Client: The target is a helix-turn-helix domain-containing protein from Enterobacterales: MNISEQVVSGIICWIDNNLDKNLTGNSVAARAGYSLRYFQGVFYKQTGVTLARYIRQRRMEMAARALTETKLPLAHICLQYGYPSPQAFIRAFSQAFHCTPGKYRKERTFPGVS

The starting nanobody is: QWQLVESGGGLVQAGGSLRLSCTASGFLFSNHSIGWYRQTAGNEREWVAFISRDGSTDYADSVKGRFTISRDNAKNTVYLQMNSLKPEDTAVYYCAATLWKGPYIPEDFYPYWGQGTPVTVSS

In silico complex, binder last:
């Protein structure tokens, strides 16, 4: 694993553990020890997604897990994962999963999960 | 430039076994989850198996108990061991890589796809 791969791997781990923080491109690049422009390029080359898209995707993944693994109300999940409103969350979720969060939960919840 | 290359496909008789490989280069393999998909002519791609970047695995019901997914990060390779093959397993098999932990990942969230390796299971 080369040096840029090691830096990106470490940043992915840090982002994953700080999804509840105000993650800006500048703060993430500074933690990596690079300028923002350079780090965005390295991140995209190593991952196939932009830094901003990665953060958004990880938050969506956590919300989808909360839908199936807990009984938390939709409004709670929306706030927990940084969406500005339930309407914005429903739109983003439906676009990604091609079904509403409510339908997703109903179809994928197992007894004893939560 | 990135690559994701499947190999190990071929012709095999029903009841036989094949081991597919998916080898990556040019991107951060160890932080990516890998999904295997398969497709027959005229049909949508069907999810087969998944190995998360955290090591956990999951399988489609149609292959549970017959297929095993594993990874070797030192070789940038994921394997799909396919045992007790049936004619309905005939398809082109694709691997795909994503940073999502899974297992329920929309296909649009895979930035990297291989070109596919054909598998034919004869009766």
């Amino acid at each position: 694993m080369n040096i840029s791969e090691q830096v990106v791997s470490g940043i992915i781990c840090w982002i994953d553990n700080n999804l509840d923080k105000n993650l800006t491109g500048n703060s993430v690049a500074a933690r990596a020890g690079y300028s923002l422009r350079y780090f965005q390029g390295v991140f995209y080359k190593q991952t196939g997604v932009t830094l901003a898209r990665y953060i958004r995707q990880r938050r969506m993944e956590m919300a989808a897990r909360a839908l199936t693994e807990t009984k938390l109300p939709l409004a709670h999940i929306c706030l927990q994962y940084g969406y500005p409103s339930p309407q914005a969350f429903i739109r983003a979720f439906s676009q990604a999963f091609h079904c509403t969060p409510g339908k997703y939960r109903k179809e994928r919840t197992f007894p004893g999960v939560s | 430039q990135w690559q994701l290359v499947e190999s190990g496909g071929g012709l095999v008789q029903a009841g036989g076994s094949l081991r597919l490989s998916c080898t990556a280069s040019g991107f951060l393999f160890s932080n990516h989850s890998i999904g295997w998909y398969r497709q027959t002519a005229g049909n949508e791609r069907e999810w087969v198996a998944f190995i998360s970047r955290d090591g956990s695995t999951d399988y489609a019901d149609s292959v549970k108990g017959r297929f095993t997914i594993s990874r070797d990060n030192a070789k940038n390779t994921v394997y799909l061991q396919m045992n007790s093959l049936k004619p309905e397993d005939t398809a082109v098999y694709y691997c795909a890589a994503t940073l999502w932990k899974g297992p329920y990942i929309p296909e649009d969230f895979y930035p990297y796809w291989g070109q596919g390796t054909p598998v034919t299971v004869s009766s």

Consultant: Every structure and effect on binding discussed here is a computed prediction, not a measurement.

Client: Numbering each chain sequentially, is binding preserved in the nanobody's Asn31Val mutant?

Consultant: Preserved and improved, the prediction says, so it becomes the incumbent, the design to beat. In CDR1, Asn31 rests against the target's helical Ser9 and Ile12 and hydrogen-bonds to Ser9. Valine touches both without that bond, while binder Leu99 loses contact with Ile12. The hydrogen bond seems dispensable, though the contacts don't explain the gain.

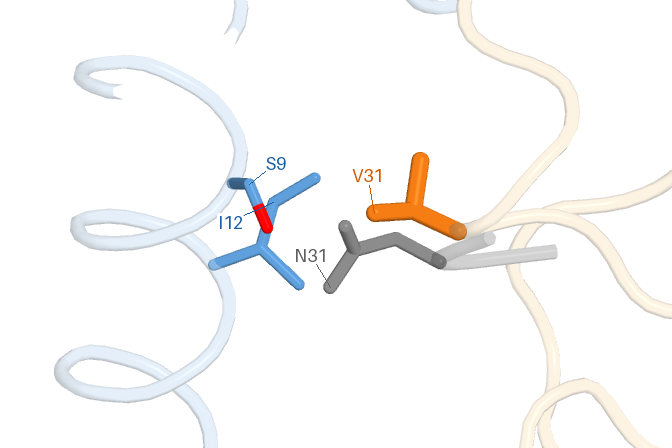
Asn31Val beside target Ser9 and Ile12, with the old side chain gray, the new one orange and target residues blue. Only one of the repeated predictions is pictured each time, with dashes for its possible hydrogen bonds; only those that persist from model to model count as bonds in the text.

Client: Does Leu99Ser improve complementarity at the interface?

Consultant: No, predicted binding worsens. Leu99, in CDR3, lies against target Thr47 and Tyr54, whereas serine reaches only Tyr54. Binder Pro111 also leaves target Val49, and binder Tyr112 loses a hydrogen bond to the Thr47 backbone. A small polar side chain probably suits this largely nonpolar patch poorly.

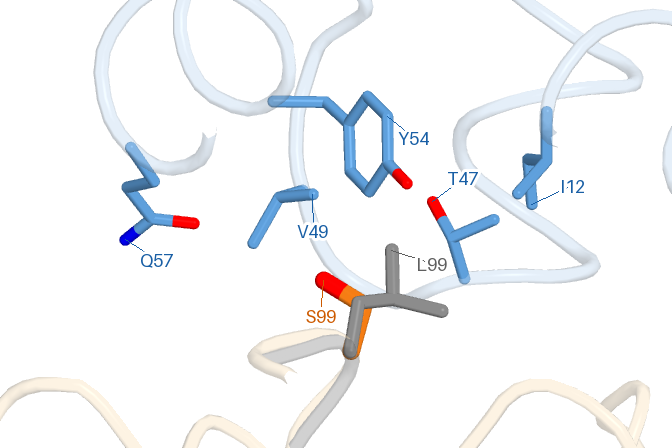
Leu99Ser with target Ile12, Thr47, Val49 and Tyr54.

Client: Is the binder improved by Gly102Ser?

Consultant: It appears so in the model, and this mutant becomes the incumbent. The backbone of Gly102, in CDR3, hydrogen-bonds to target Glu61 and Arg65. Serine keeps only the Glu61 bond, while binder Trp100 gains contact with target Met60. Serine is less flexible than glycine and may steady the loop.

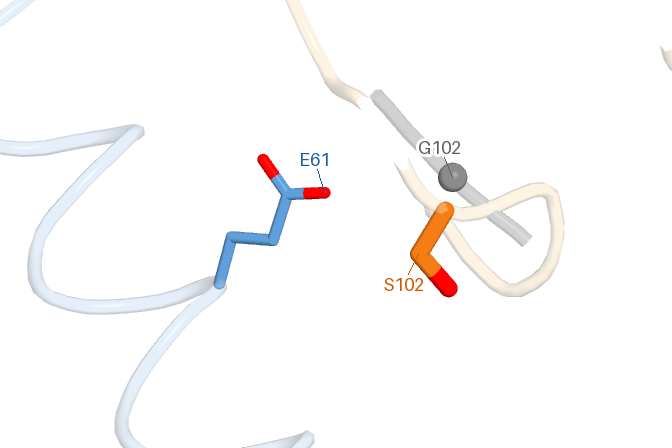
Gly102Ser beside target Glu61.

Client: Is binding preserved with Leu99Glu?

Consultant: No, it's predicted to fall sharply. Glutamate stays against target Tyr54 and trades Thr47 for Val49, so it still reaches the surface. The likely trouble is its charge: a carboxylate among these residues would give up water with no salt bridge in return.

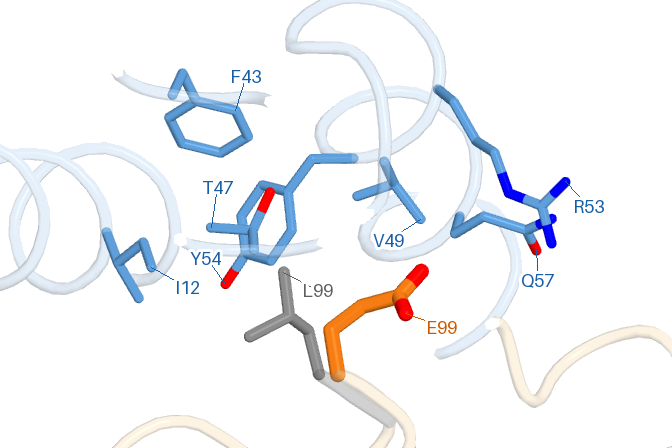
Leu99Glu with target Thr47, Val49, Tyr54 and their neighbours.

Client: Does Gly26Arg make for a better fit with the target?

Consultant: No, modelled binding worsens. Either residue at this CDR1 position only grazes target Lys45. Contacts shift in CDR3, where Leu99 and Tyr104 gain target Val49 and Phe110, while Pro111 and Tyr112 lose their packing against target Gly48 and Thr47. Replacing glycine may alter how the loops sit, but the cause is unclear.

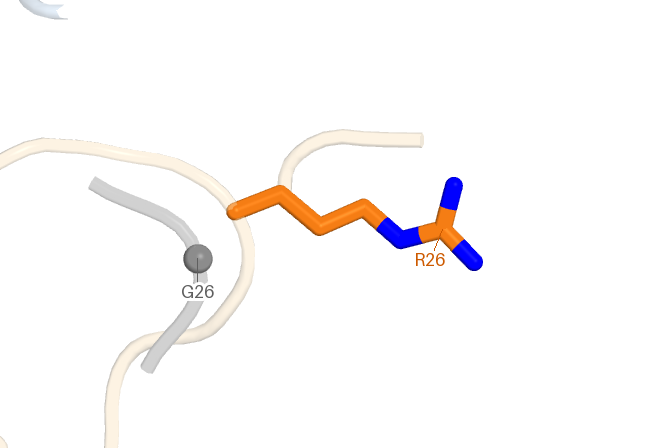
Gly26Arg, with no target residue near enough to draw.

Client: Is the nanobody improved by Arg53Tyr?

Consultant: It appears not; predicted binding is far worse. Binder Arg53, in CDR2, forms a salt bridge with target Asp16 and a hydrogen bond to Tyr54, despite lying near the target's positive Arg58. Tyrosine offers just a hydrogen bond to Asp16. The lost interactions probably outweigh any relief from repulsion.

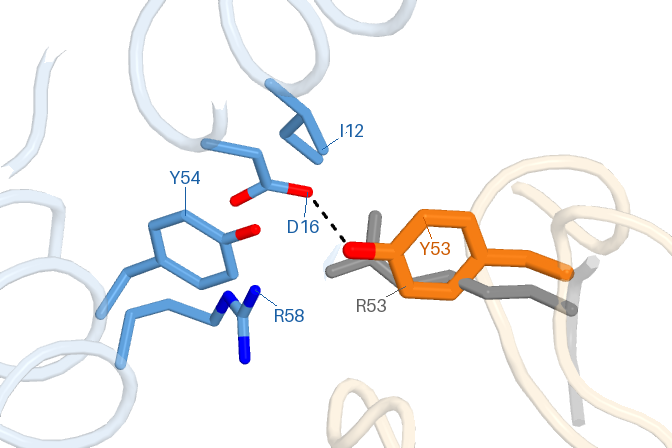
Arg53Tyr with target Ile12, Asp16, Tyr54 and Arg58.

Client: Does binding hold up in the Leu28Thr mutant?

Consultant: No, it's reduced in the prediction. Leu28, in CDR1, nestles against target Glu5, Val8 and Gln46, with a backbone-to-backbone hydrogen bond to Gln46. Threonine adds hydrogen bonding to Gln46 but loses Val8, and binder Lys101 gains a salt bridge to target Asp16. These polar additions apparently can't replace leucine's nonpolar reach.

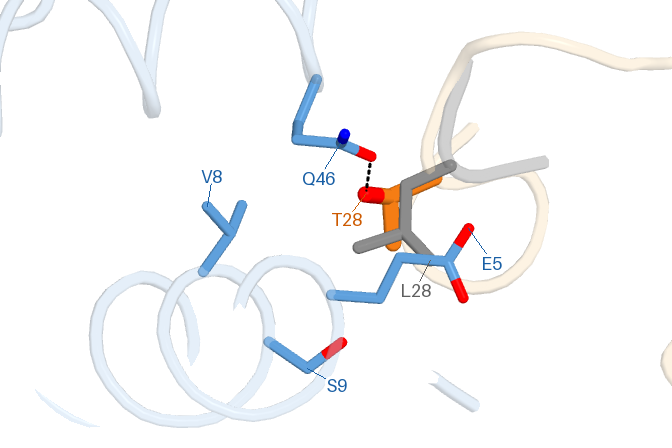
Leu28Thr among target Glu5, Val8, Ser9 and Gln46.

Client: Does Val31Gln improve complementarity?

Consultant: No, computed binding is about the same, so valine stays. Glutamine covers the same target residues, Ser9 and Ile12, and binder Leu28 regains contact with Ser9. Since a polar side chain does about as well here, valine's advantage over asparagine is unlikely to come from hydrophobicity alone.

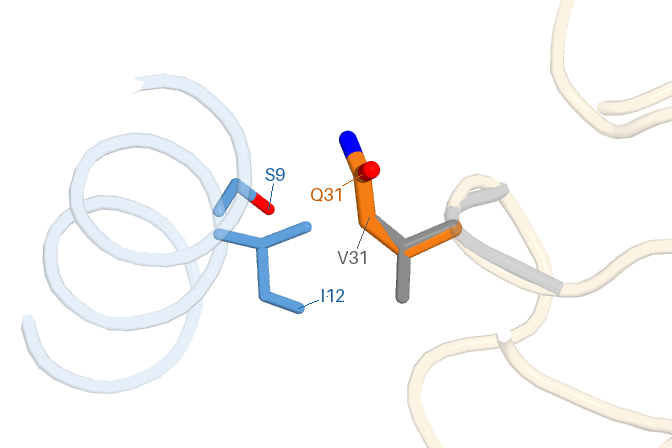
Val31Gln beside target Ser9 and Ile12.

Client: Is the binder improved by Asp108Tyr?

Consultant: It appears not; predicted binding worsens. Asp108, in CDR3, hydrogen-bonds through its backbone to the target's own Arg53. Tyrosine instead leans on target Ala96 and hydrogen-bonds to the backbone of Gln95 and Ala96. Those new contacts don't explain the decline, though fitting in the ring may strain the loop.

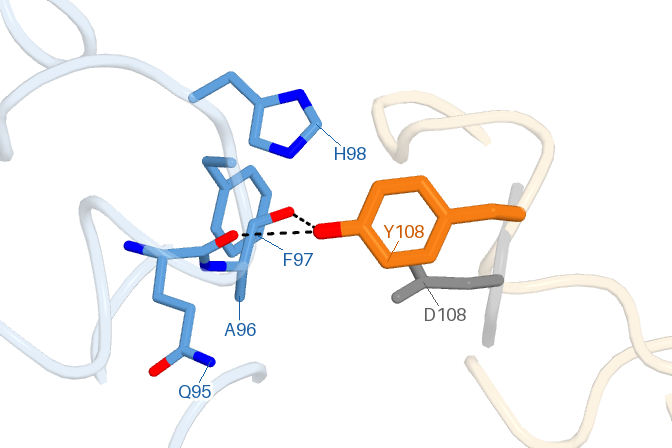
Asp108Tyr with target Gln95, Ala96, Phe97 and His98.

Client: Is binding preserved in the Lys101Asp mutant?

Consultant: No, it's expected to be greatly reduced. Lys101, in CDR3, sits near the like charge of target Arg58, and its backbone hydrogen-bonds to Glu61. Aspartate keeps that bond, but binder Phe109 leaves target Gln57, and binder Pro111 leaves Gly48 and Val49. An acid might seem a good partner for Arg58, yet target Asp16 and Glu61 are also nearby and probably repel it.

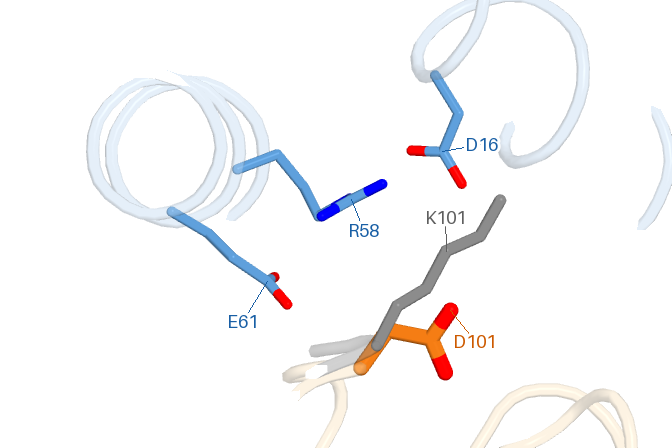
Lys101Asp among target Asp16, Arg58 and Glu61.

Client: Does Arg53Lys improve the match at the interface?

Consultant: No, binding worsens in the model. Lysine retains the salt bridge to target Asp16 and avoids Arg58, but loses the hydrogen bond to Tyr54. Elsewhere, binder Tyr104 picks up target Phe110 and Pro111. Positive charge alone seems insufficient here; arginine's broad, flat guanidinium group may fit better.

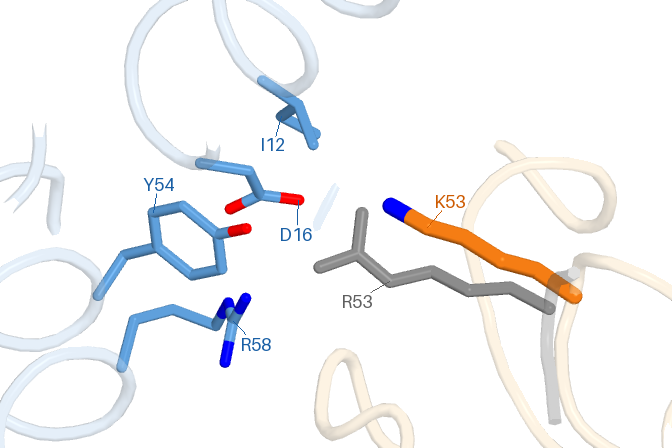
Arg53Lys with target Ile12, Asp16, Tyr54 and Arg58.

Client: Is the nanobody improved by Asp108Ala?

Consultant: It appears not; the prediction hardly changes, and aspartate stays. The backbone hydrogen bond to target Arg53 disappears, and alanine makes no lasting contact with the target. That suggests neither the bond nor the negative charge matters much, and that tyrosine's difficulty here comes from its bulk.

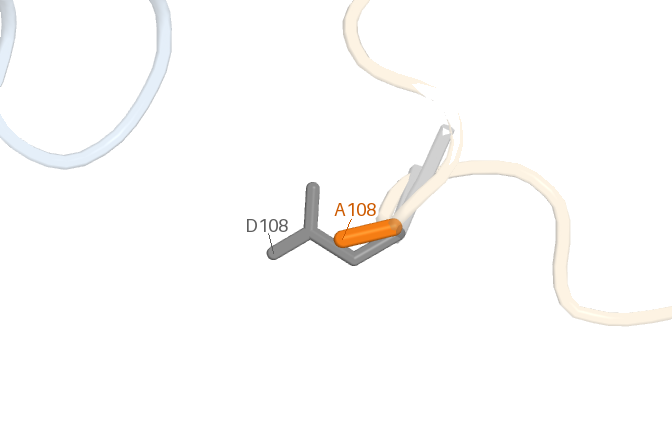
Asp108Ala, with no target residue close enough to show.

Client: Is binding preserved with Lys101Tyr?

Consultant: Preserved and improved, by prediction, making this the incumbent. Tyrosine keeps the backbone bond to target Glu61, lies against Arg58 and Glu61, and hydrogen-bonds to Asp16. Binder Leu28 gains contacts, while Phe109 and Pro111 lose some. A neutral ring with a hydroxyl plausibly suits this patch of mixed charge because neither sign repels it.

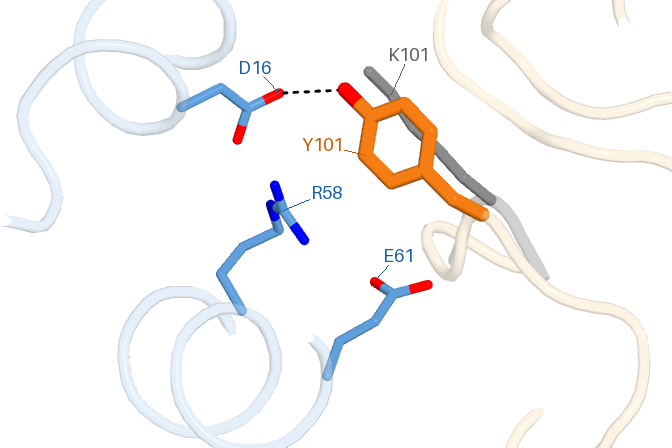
Lys101Tyr among target Asp16, Arg58 and Glu61.

Client: With Tyr101 in place, does Arg53Lys improve complementarity?

Consultant: No, predicted binding worsens again. This time lysine keeps both the salt bridge to target Asp16 and the hydrogen bond to Tyr54, and remains near Arg58. Binder Leu28 loses a backbone hydrogen bond to target Gln46. The local contacts don't explain arginine's advantage, which may lie in the geometry of its bonds.

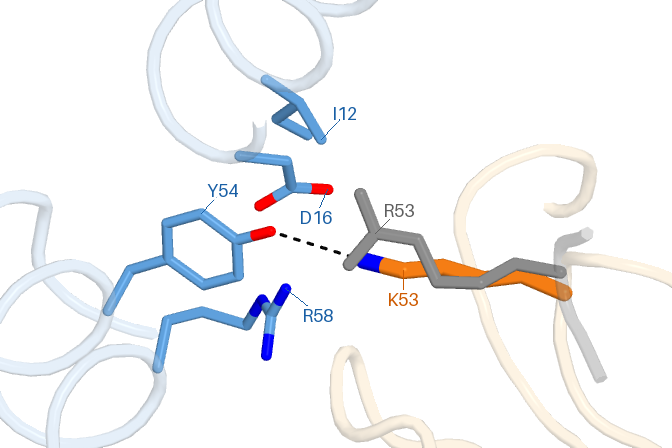
Arg53Lys beside target Asp16, Tyr54 and Arg58.

Client: Is the binder improved by Leu28His?

Consultant: It appears not; modelled binding drops steeply. In the incumbent, Leu28 touches target Met1, Glu5, Val8, Ser9 and Gln46. Histidine holds only Glu5, to which it hydrogen-bonds, and the backbone bonding to Gln46 is gone. Binder Val31 also loses Ser9. As with threonine, a more polar residue seems a poor substitute for leucine's packing.

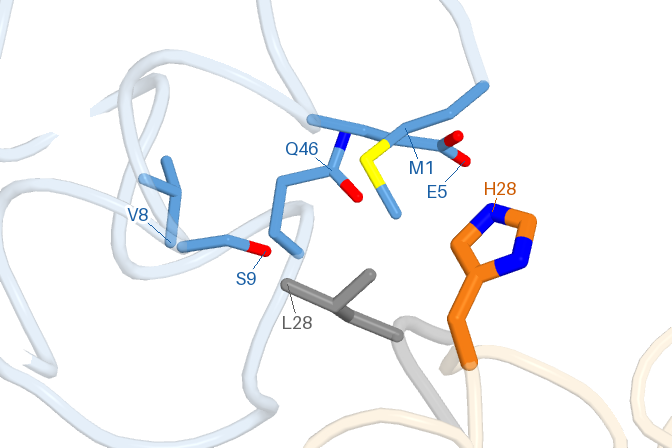
Leu28His among target Met1, Glu5, Val8, Ser9 and Gln46.

Client: Is binding preserved in the Trp100Leu mutant?

Consultant: Preserved and greatly improved in the prediction, so it takes over as incumbent. Trp100, in CDR3, contacts target Gln57, Met60, Glu61 and Phe97 and hydrogen-bonds to Gln57. Leucine settles along the helix against Gln57, Arg58 and Glu61. Binder Leu99, Ser102 and Pro106 gain packing against target Ile12, Glu61 and Ala96 respectively, although binder Leu28 and Tyr101 lose some. The smaller side chain may let the loop sit closer.

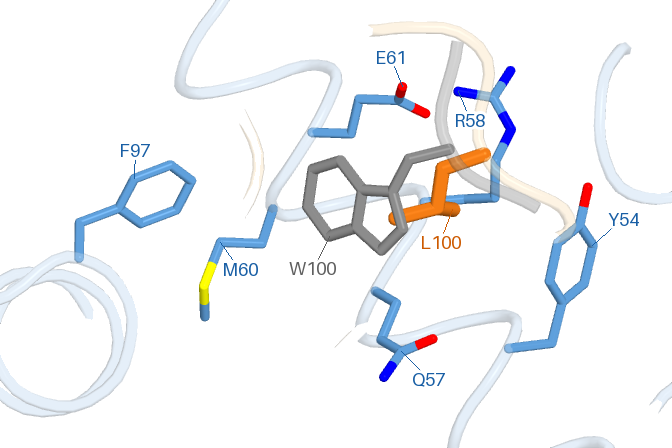
Trp100Leu with target Gln57, Arg58, Met60, Glu61 and Phe97.

Client: Does Leu99Pro improve the fit with the target?

Consultant: No, computed binding is essentially unchanged, and leucine stays. Proline keeps target Tyr54 but gives up Ile12 and Thr47. Binder Leu100 shifts from target Glu61 to Tyr54, while binder Ile105 and Phe27 reach target Glu61 and Gln46, which may compensate. Serine also touches only Tyr54 yet fares worse, so nonpolar character may matter more than reach.

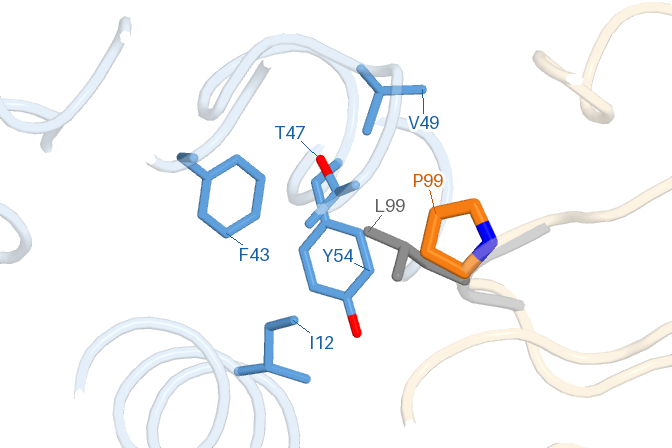
Leu99Pro with target Ile12, Thr47, Val49 and Tyr54.

Client: Is the nanobody improved by Glu107Asp?

Consultant: It appears not; predicted binding stays about level, and the incumbent stands. Neither acid at this CDR3 position makes a persistent contact with the target, so shortening the side chain while keeping its charge probably disturbs little.

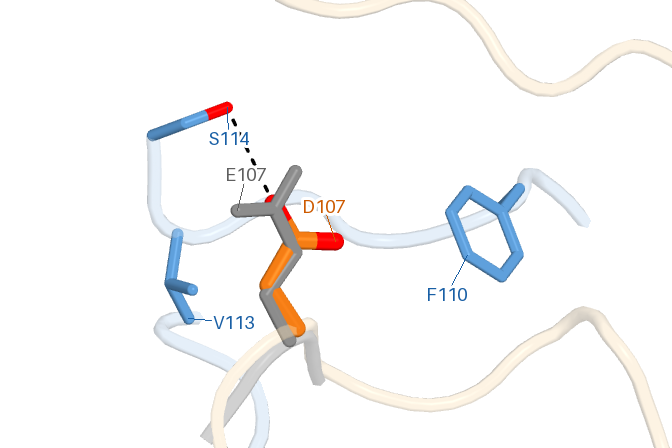
Glu107Asp with target Phe110, Val113 and Ser114.

Client: Which design comes out best overall?

Consultant: Asn31Val+Trp100Leu+Lys101Tyr+Gly102Ser, which is predicted to bind far better than the starting nanobody and has a confidently modelled interface. Its sequence is: QWQLVESGGGLVQAGGSLRLSCTASGFLFSVHSIGWYRQTAGNEREWVAFISRDGSTDYADSVKGRFTISRDNAKNTVYLQMNSLKPEDTAVYYCAATLLYSPYIPEDFYPYWGQGTPVTVSS

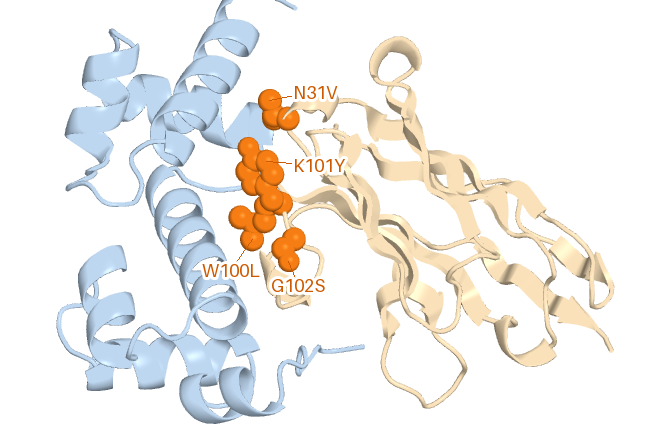
The whole complex, with the target pale blue, the binder pale orange and the side chains of Asn31Val+Trp100Leu+Lys101Tyr+Gly102Ser as orange spheres.

Client: What does this target want from a binder?

Consultant: In CDR1, the predictions favor leucine at 28, against target Glu5, Val8 and Gln46, and valine or glutamine at 31, over Ser9 and Ile12. In CDR2, they favor arginine at 53, linking target Asp16 and Tyr54.

In CDR3, they favor a nonpolar residue at 99 against target Tyr54, leucine over tryptophan at 100, tyrosine at 101 among target Asp16, Arg58 and Glu61, and serine over glycine at 102. Binder His32, Tyr104, Pro106, Phe109, Pro111 and Tyr112 also line the modelled interface, though no mutant tests them. Binder positions 107 and 108 tolerate aspartate and alanine respectively.

For the binder, the predictions argue against polar replacements at 28 or 99, especially glutamate at 99, and against aspartate at 101, bulky residues at 26 or 108, and exchanging Arg53 even for lysine. They also discourage trading a well-seated leucine for extra hydrogen bonds.